Q: What surface of the target does the binder cover?

A: The target is a UspA domain-containing protein from an unclassified Micavibrio. The binder, a nanobody, covers a helix and a neighbouring strand rich in aromatic side chains, along with the charged N-terminal stretch. All structures and outcomes here come from computation, and no affinity is measured.

Q: These are the sequences, numbered sequentially rather than by an antibody scheme.

Target: MDEIERAEEKLMIKDGGVYLLVVDQSSEFKNALRTAAAYASSHNAHVALLEVIEEPGFQQWGAVEAQMIQEARKKSEEHLWDAAQLLYDIGCPYPSFYIEAGNSQEALLRVLDDDHDVRALVLAASPSSNPLISYFSGKGLSNLKVPLFIIPE

Starting nanobody: QVQLVESGGGLVQAGGSLRLSCAASGFISSVWRMEWYRQAPGKEREGLADIFIRGHGTRYADSVKGRFTISRDNAKNTVYLQMNSLKPEDTAVYYCNVDGFGDGGRNANYWGQGTQVTVSA

Computed backbone of the complex, before any changes:
Amino acid sequence: MDEIERAEEKLMIKDGGVYLLVVDQSSEFKNALRTAAAYASSHNAHVALLEVIEEPGFQQWGAVEAQMIQEARKKSEEHLWDAAQLLYDIGCPYPSFYIEAGNSQEALLRVLDDDHDVRALVLAASPSSNPLISYFSGKGLSNLKVPLFIIPE
Amino acid sequence: QVQLVESGGGLVQAGGSLRLSCAASGFISSVWRMEWYRQAPGKEREGLADIFIRGHGTRYADSVKGRFTISRDNAKNTVYLQMNSLKPEDTAVYYCNVDGFGDGGRNANYWGQGTQVTVSA
């Protein structure tokens, strides 16, 4: 028997497509999550959450590096479970998840290339530290193929 | 990497009750939600109820609200569907389904093979 039977079949994308929200640790994220869910619901769209975990440094320490990656992965899963619980508590459809490792810009572009149902990208406005906002407002503007919503505090 | 085994289906008369079970095994630490679906002959698959494994909350479809109850026993990695006041239109194959994280950090979704419920008039 297949361990993952008909996973693609269950993931039925509604007519409004996917609103992709990038997860961060900011206090603004919860408001961005609620806002993205409201917009997605009004357009019959699905919410997807992307969390990018930082890879270890350039030097590899074998077992230490593997343990650091696994710990970061488990922390990310817990963070995404908390976000899903928040959406549930306000009556929203359940989100889908992406956990990617490495550079956040490259990870986001990879997800956008892989998921052709994305209709909007949602970012929380973290005042001092969101490199994705800087990227898409400048050098990366030509790579932005969907509307970008920046959710202010 | 998660295996699901449904049980508890069978033949029952209208007005009767059945309790379905869905036992999960394998890499269950990444599972966060379990669901029940059904598919009647000639109809589209219908979601019935879901429950968080790691948190709280249940939801029910209007067609079964008040008659069906989803519950869990995390010590046994098992979710139940208590079906009361059964009607002939409840006749279907009932499936359990789980959501979790797969190896690539993407959604993973697993189905059981289903259990037949037949409600006679």

How do they meet?

A: The binder's CDR2 lies against target helix residues Trp81, Gln85 and Tyr88. CDR3 follows the strand from Ser96 to Glu100, and Trp32 of CDR1 touches both helix and strand.

Q: What does F101I+N109H do in CDR3?

A: The pair is predicted to stabilize the complex and becomes the incumbent. Binder Ile101 keeps the phenylalanine's contacts with target Glu77, Phe97 and Ile99 but gives up Leu80 and Trp81, while binder Trp32 reaches Leu80. His109, like the asparagine before it, only grazes the target. The smaller side chain at 101 may leave Trp32 room, but neither substitution can be credited alone.

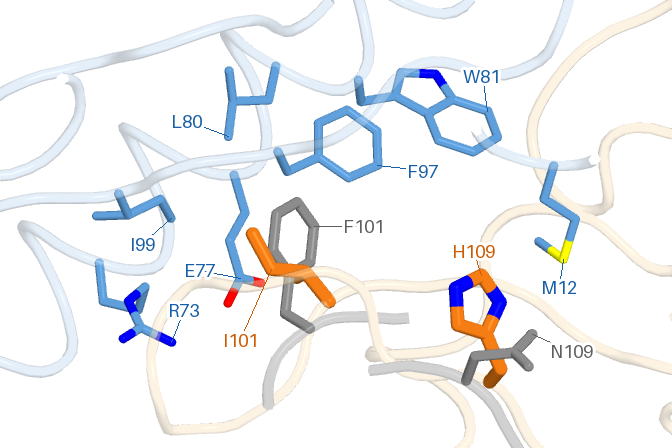
F101I+N109H near target Met12, Leu80, Trp81, Phe97 and Ile99, with old side chains gray, new ones orange and target residues blue. Dashes in these pictures mark polar contacts in a single prediction; the description keeps to bonds found in a majority of the models.

Q: And G105V, in the same loop?

A: It ranks lower than the incumbent. Binder Gly105 forms a backbone-to-backbone hydrogen bond with target Ile99. Valine loses it and merely brushes Phe97 and Tyr98 as the pose shifts. A branched side chain probably hinders this close approach to the strand.

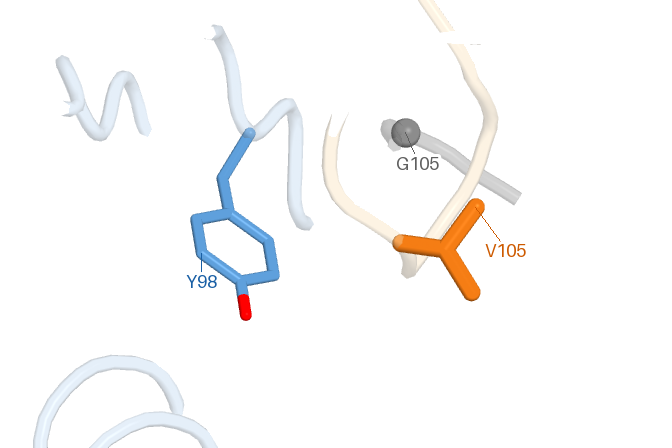
G105V beside target Tyr98, with the old binder laid onto the new pose.

Q: How does F52L fare in CDR2?

A: Computed binding goes up, and the substitution is kept. Binder Phe52 touches target Ala84, Gln85, Tyr88 and Tyr94, whereas leucine rests on Tyr88 alone. The binder resettles, bringing its Ile101 against target Trp81. Less bulk may let the surrounding loops fit better.

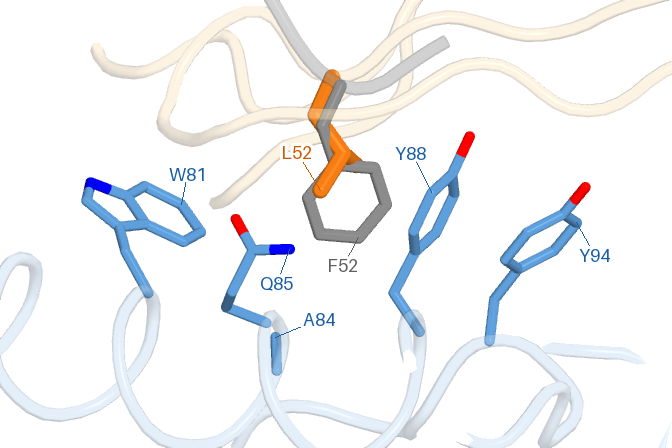
F52L with target Trp81, Ala84, Gln85, Tyr88 and Tyr94.

Q: What about reversing a CDR3 charge with D103R?

A: This candidate comes out behind in the prediction. The backbone of binder Asp103 hydrogen-bonds to target Glu8 and Arg73, but arginine finds no lasting partner. Repulsion from Arg73 is a plausible cause.

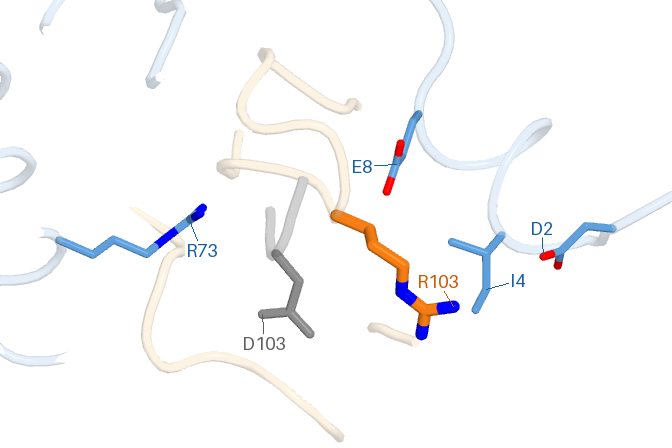
D103R with target Asp2, Ile4, Glu8 and Arg73.

Q: Does A108S in CDR3 change anything?

A: The ranking is essentially unchanged, so the incumbent stays. Binder Ala108 only skims target Ala7, Glu8 and Glu9, and serine's hydroxyl picks up no stable contact.

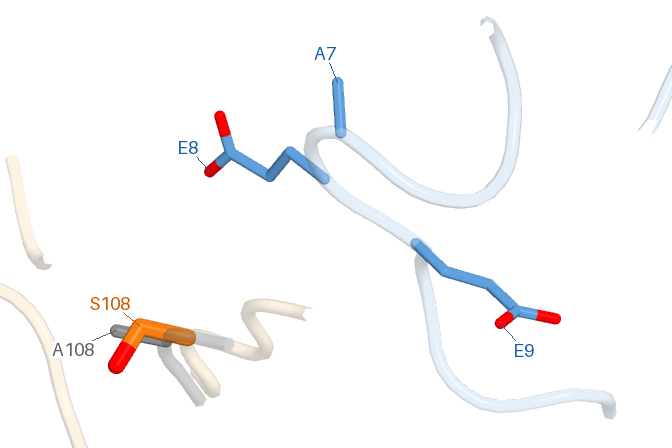
A108S near target Ala7, Glu8 and Glu9.

Q: And A108F at the same position?

A: It is computed to be favorable and joins the incumbent. The phenylalanine has no persistent target contact either, so the contacts offer no direct explanation. The pose does move: binder Trp32 trades target Ala84, Tyr94 and Pro95 for Glu77 and Leu80, and binder Leu52 gains Tyr94. The effect may be indirect, through the shape of CDR3.

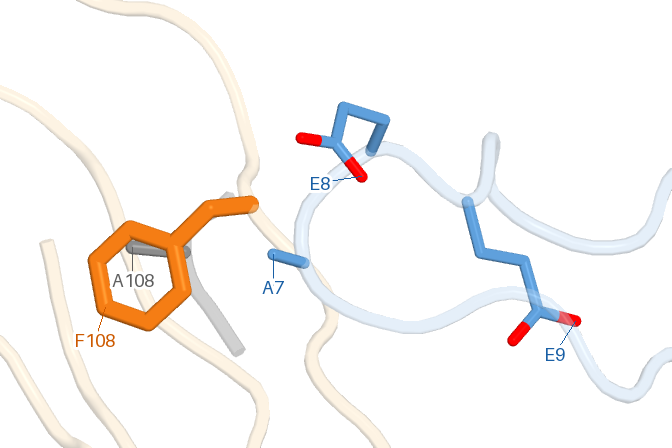
A108F near target Ala7, Glu8 and Glu9.

Q: What happens when L52F restores the original residue?

A: Computed binding goes down sharply. Binder Leu52 sits against target Tyr88 and Tyr94, while phenylalanine covers Ala84, Gln85 and Tyr88. The pose shifts, and binder Asp50 loses its backbone hydrogen bond to Tyr88. The ring appears too bulky, even though it touches more of the helix.

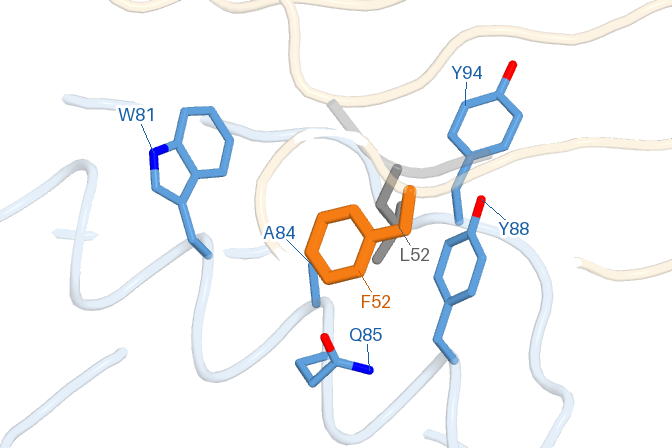
L52F with target Trp81, Ala84, Gln85, Tyr88 and Tyr94.

Q: How about Y110P at the end of CDR3?

A: It is predicted to destabilize the complex. Binder Tyr110 leans on target Ala7, a contact proline does not keep. Binder Trp32 also slips from target Glu77 and Leu80 back toward Tyr94. Both the missing ring and proline's constrained backbone could contribute.

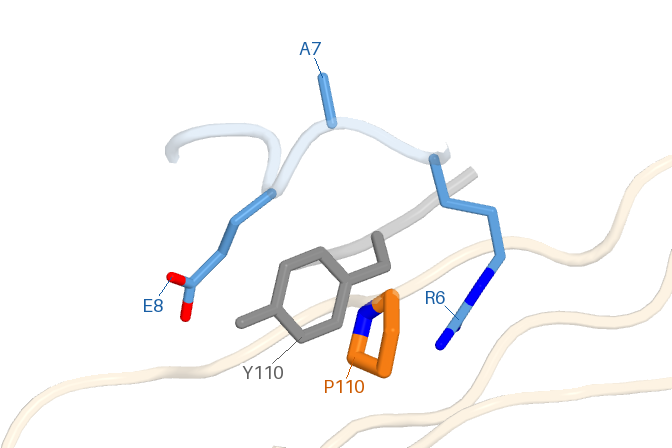
Y110P with target Arg6, Ala7 and Glu8.

Q: What does I51K+Y110D do?

A: The candidate ranks far lower. In CDR2, binder Ile51 barely reaches target Tyr88, and lysine makes no regular contact. Asp110 loses the tyrosine's hold on target Ala7, and binder His56 stops packing against Gln85. Lysine may disturb the nanobody's own packing, and aspartate may suit the acidic N-terminal stretch poorly, but their effects cannot be separated.

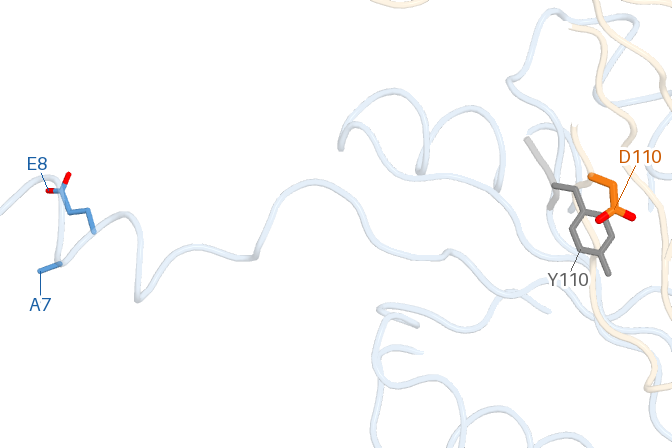
Y110D with target Ala7 and Glu8.

Q: And L52P?

A: Proline comes out far behind in the prediction. It keeps leucine's contact with target Tyr88 but loses Tyr94, and binder Trp32 leaves Glu77 and Leu80. Shrinking this side chain is evidently not enough. Leucine seems to offer suitable reach without straining the CDR2 backbone.

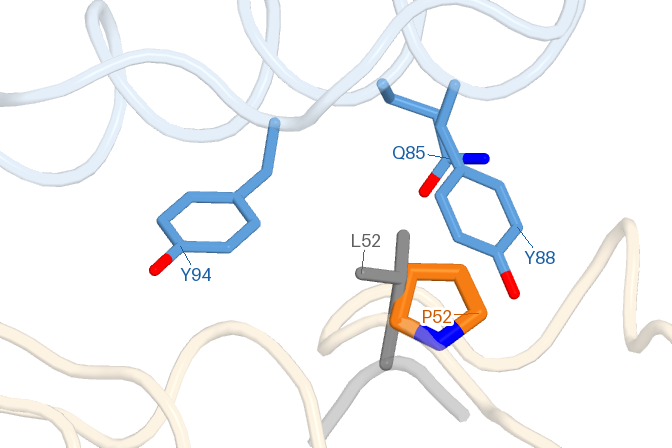
L52P with target Gln85, Tyr88 and Tyr94.

Q: How does N107V+Y110V fare?

A: The pair is computed to be strongly unfavorable. Binder Asn107 lies against target Ser96 and Phe97 and hydrogen-bonds to the Phe97 backbone. Valine cannot make that side-chain bond and retains only the packing on Phe97. Val110 loses target Ala7, and the bond from binder Gly105 to target Ile99 also goes. CDR3 seems to loosen from the strand, though either substitution could be responsible.

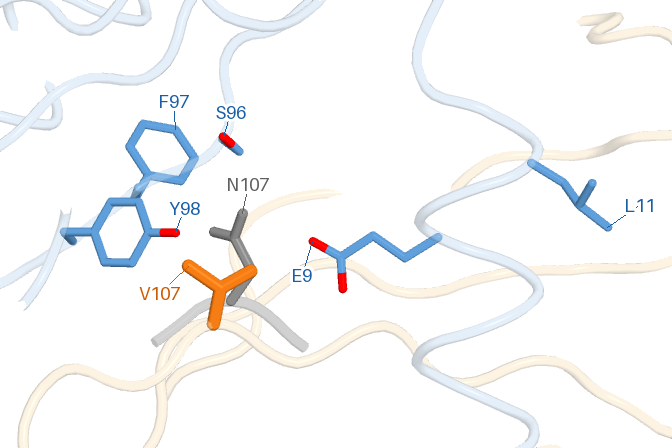
N107V with target Glu9, Leu11, Ser96, Phe97 and Tyr98.

Q: What about D50V+D103H?

A: It ranks far lower, and its modelled position is too uncertain for the new contacts to be read. In the incumbent, binder Asp50 packs against and hydrogen-bonds to target Tyr88, while the Asp103 backbone bonds to Arg73. Changing both may disturb anchors in CDR2 and CDR3 at once.

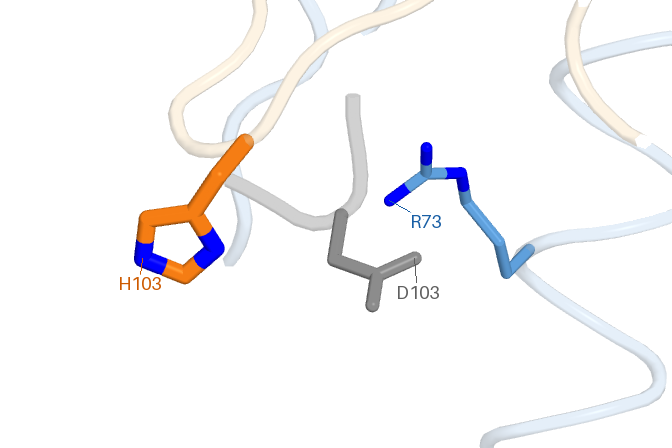
D103H near target Arg73, with the variant laid onto the earlier design's pose.

Q: And L52F+H109G?

A: Together they are predicted to destabilize the complex greatly. Binder Phe52 adds target Trp81, Ala84 and Gln85 to leucine's contacts, and Gly109 drops histidine's faint touch on Glu9 and Leu11. Binder Arg106 loses its salt bridge to target Asp114. L52F alone already carries a large predicted penalty, so this says little about glycine.

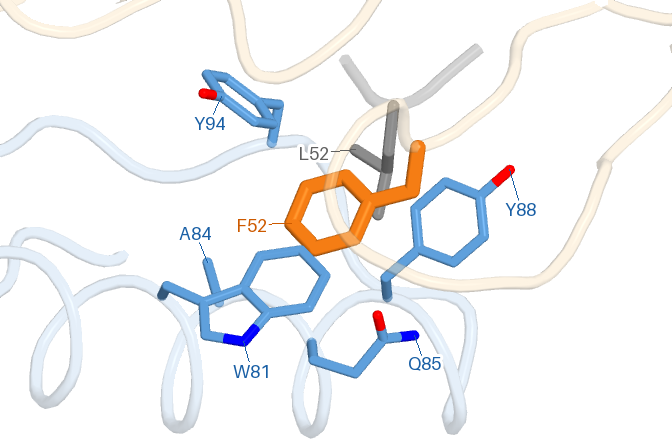
L52F with target Trp81, Ala84, Gln85, Tyr88 and Tyr94.

Q: What follows from G102V+H109N?

A: Computed binding goes down steeply. Valine loses the backbone hydrogen bond from binder Gly102 to target Arg73, and Asn109 just brushes Lys10. Binder Asp103 and Arg106 gain salt bridges to target Arg73 and Asp115, but the backbone bonds from binder residues 103 and 105 disappear. The loop may need glycine's flexibility, although the pairing leaves that unproven.

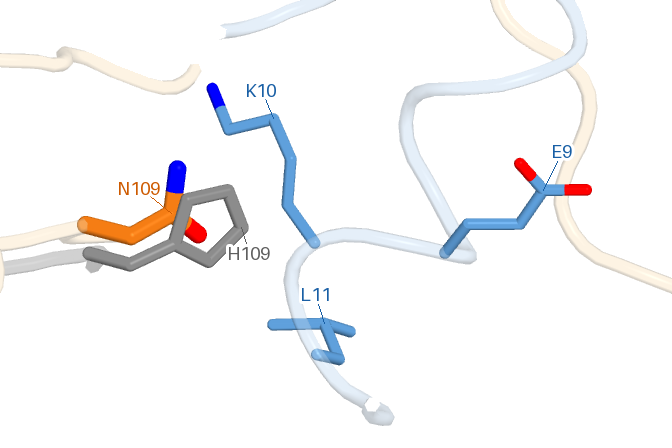
H109N with target Glu9, Lys10 and Leu11.

Q: What does adding a methyl group with G55A do?

A: The candidate comes out well behind, by a large predicted margin. Either residue at this CDR2 position only grazes target Gln85, so direct contact does not explain it. Neighbouring binder His56 stops packing on Gln85, which suggests the turn needs a backbone shape that glycine adopts more easily.

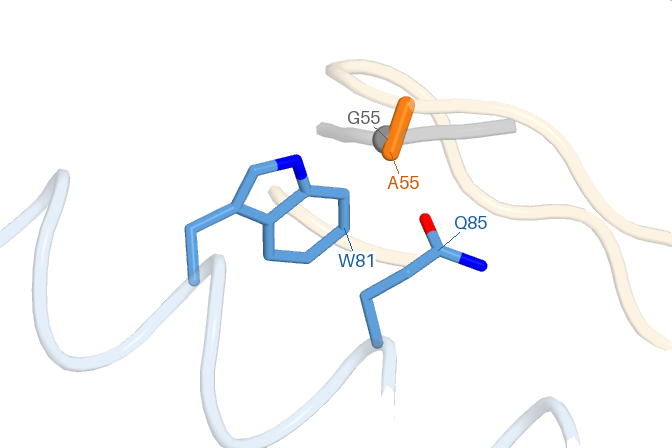
G55A with target Trp81 and Gln85.

Q: And R54L, next to it?

A: It is computed to be highly unfavorable. Both arginine and leucine at binder position 54 rest on target Trp81, but the pose shifts and binder Trp32 loses Glu77 and Leu80. Arginine may offer a cation-pi interaction with the indole ring, which leucine cannot supply.

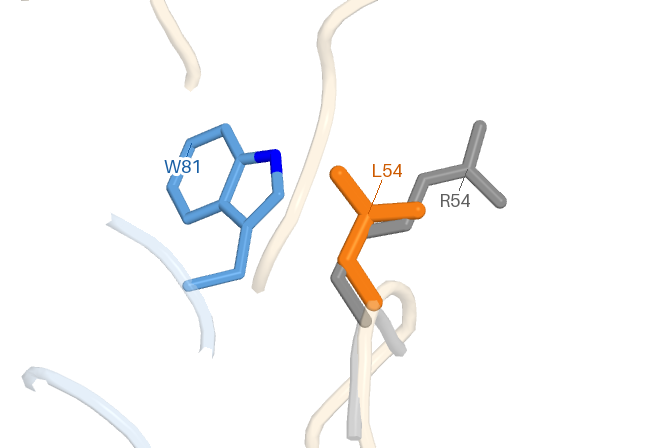
R54L against target Trp81.

Q: Which design is best overall?

A: The incumbent carrying F52L+F101I+A108F+N109H ranks far higher than the start, and its interface is predicted with confidence.

Final nanobody: QVQLVESGGGLVQAGGSLRLSCAASGFISSVWRMEWYRQAPGKEREGLADILIRGHGTRYADSVKGRFTISRDNAKNTVYLQMNSLKPEDTAVYYCNVDGIGDGGRNFHYWGQGTQVTVSA

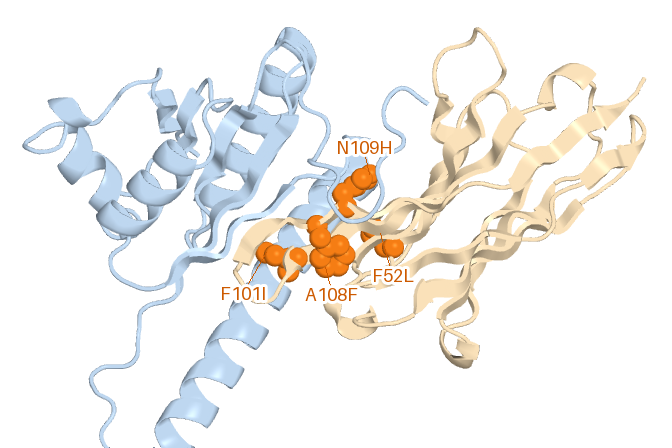
The final complex, with the target pale blue, the binder pale orange and side chains that differ from the start as orange spheres.

Q: What does this target want from a binder?

A: Along the helix, the predictions favor a medium-sized aliphatic leucine at binder position 52 against target Tyr88 and Tyr94, and arginine at 54 on Trp81. Binder Asp50, Gly57 and Arg59 hydrogen-bond to Tyr88, and Trp32 bridges helix and strand, though none of these is tested alone.

Along the strand, the favored design has binder Ile101 against target Phe97 and Ile99, Gly105 and Asn107 bonding to the target backbone, and Arg106 pairing with Glu100 and Asp114. Binder Gly102 and Asp103 hold target Arg73, and Tyr110 rests on Ala7. Phenylalanine is preferred at binder position 108, apparently for indirect reasons.

The predictions disfavor phenylalanine or proline at binder position 52, leucine at 54, arginine at 103 and proline at 110. They also argue against replacing the glycines at 55 and 105, and possibly 102, where preserving loop shape seems to matter more than adding side-chain bulk.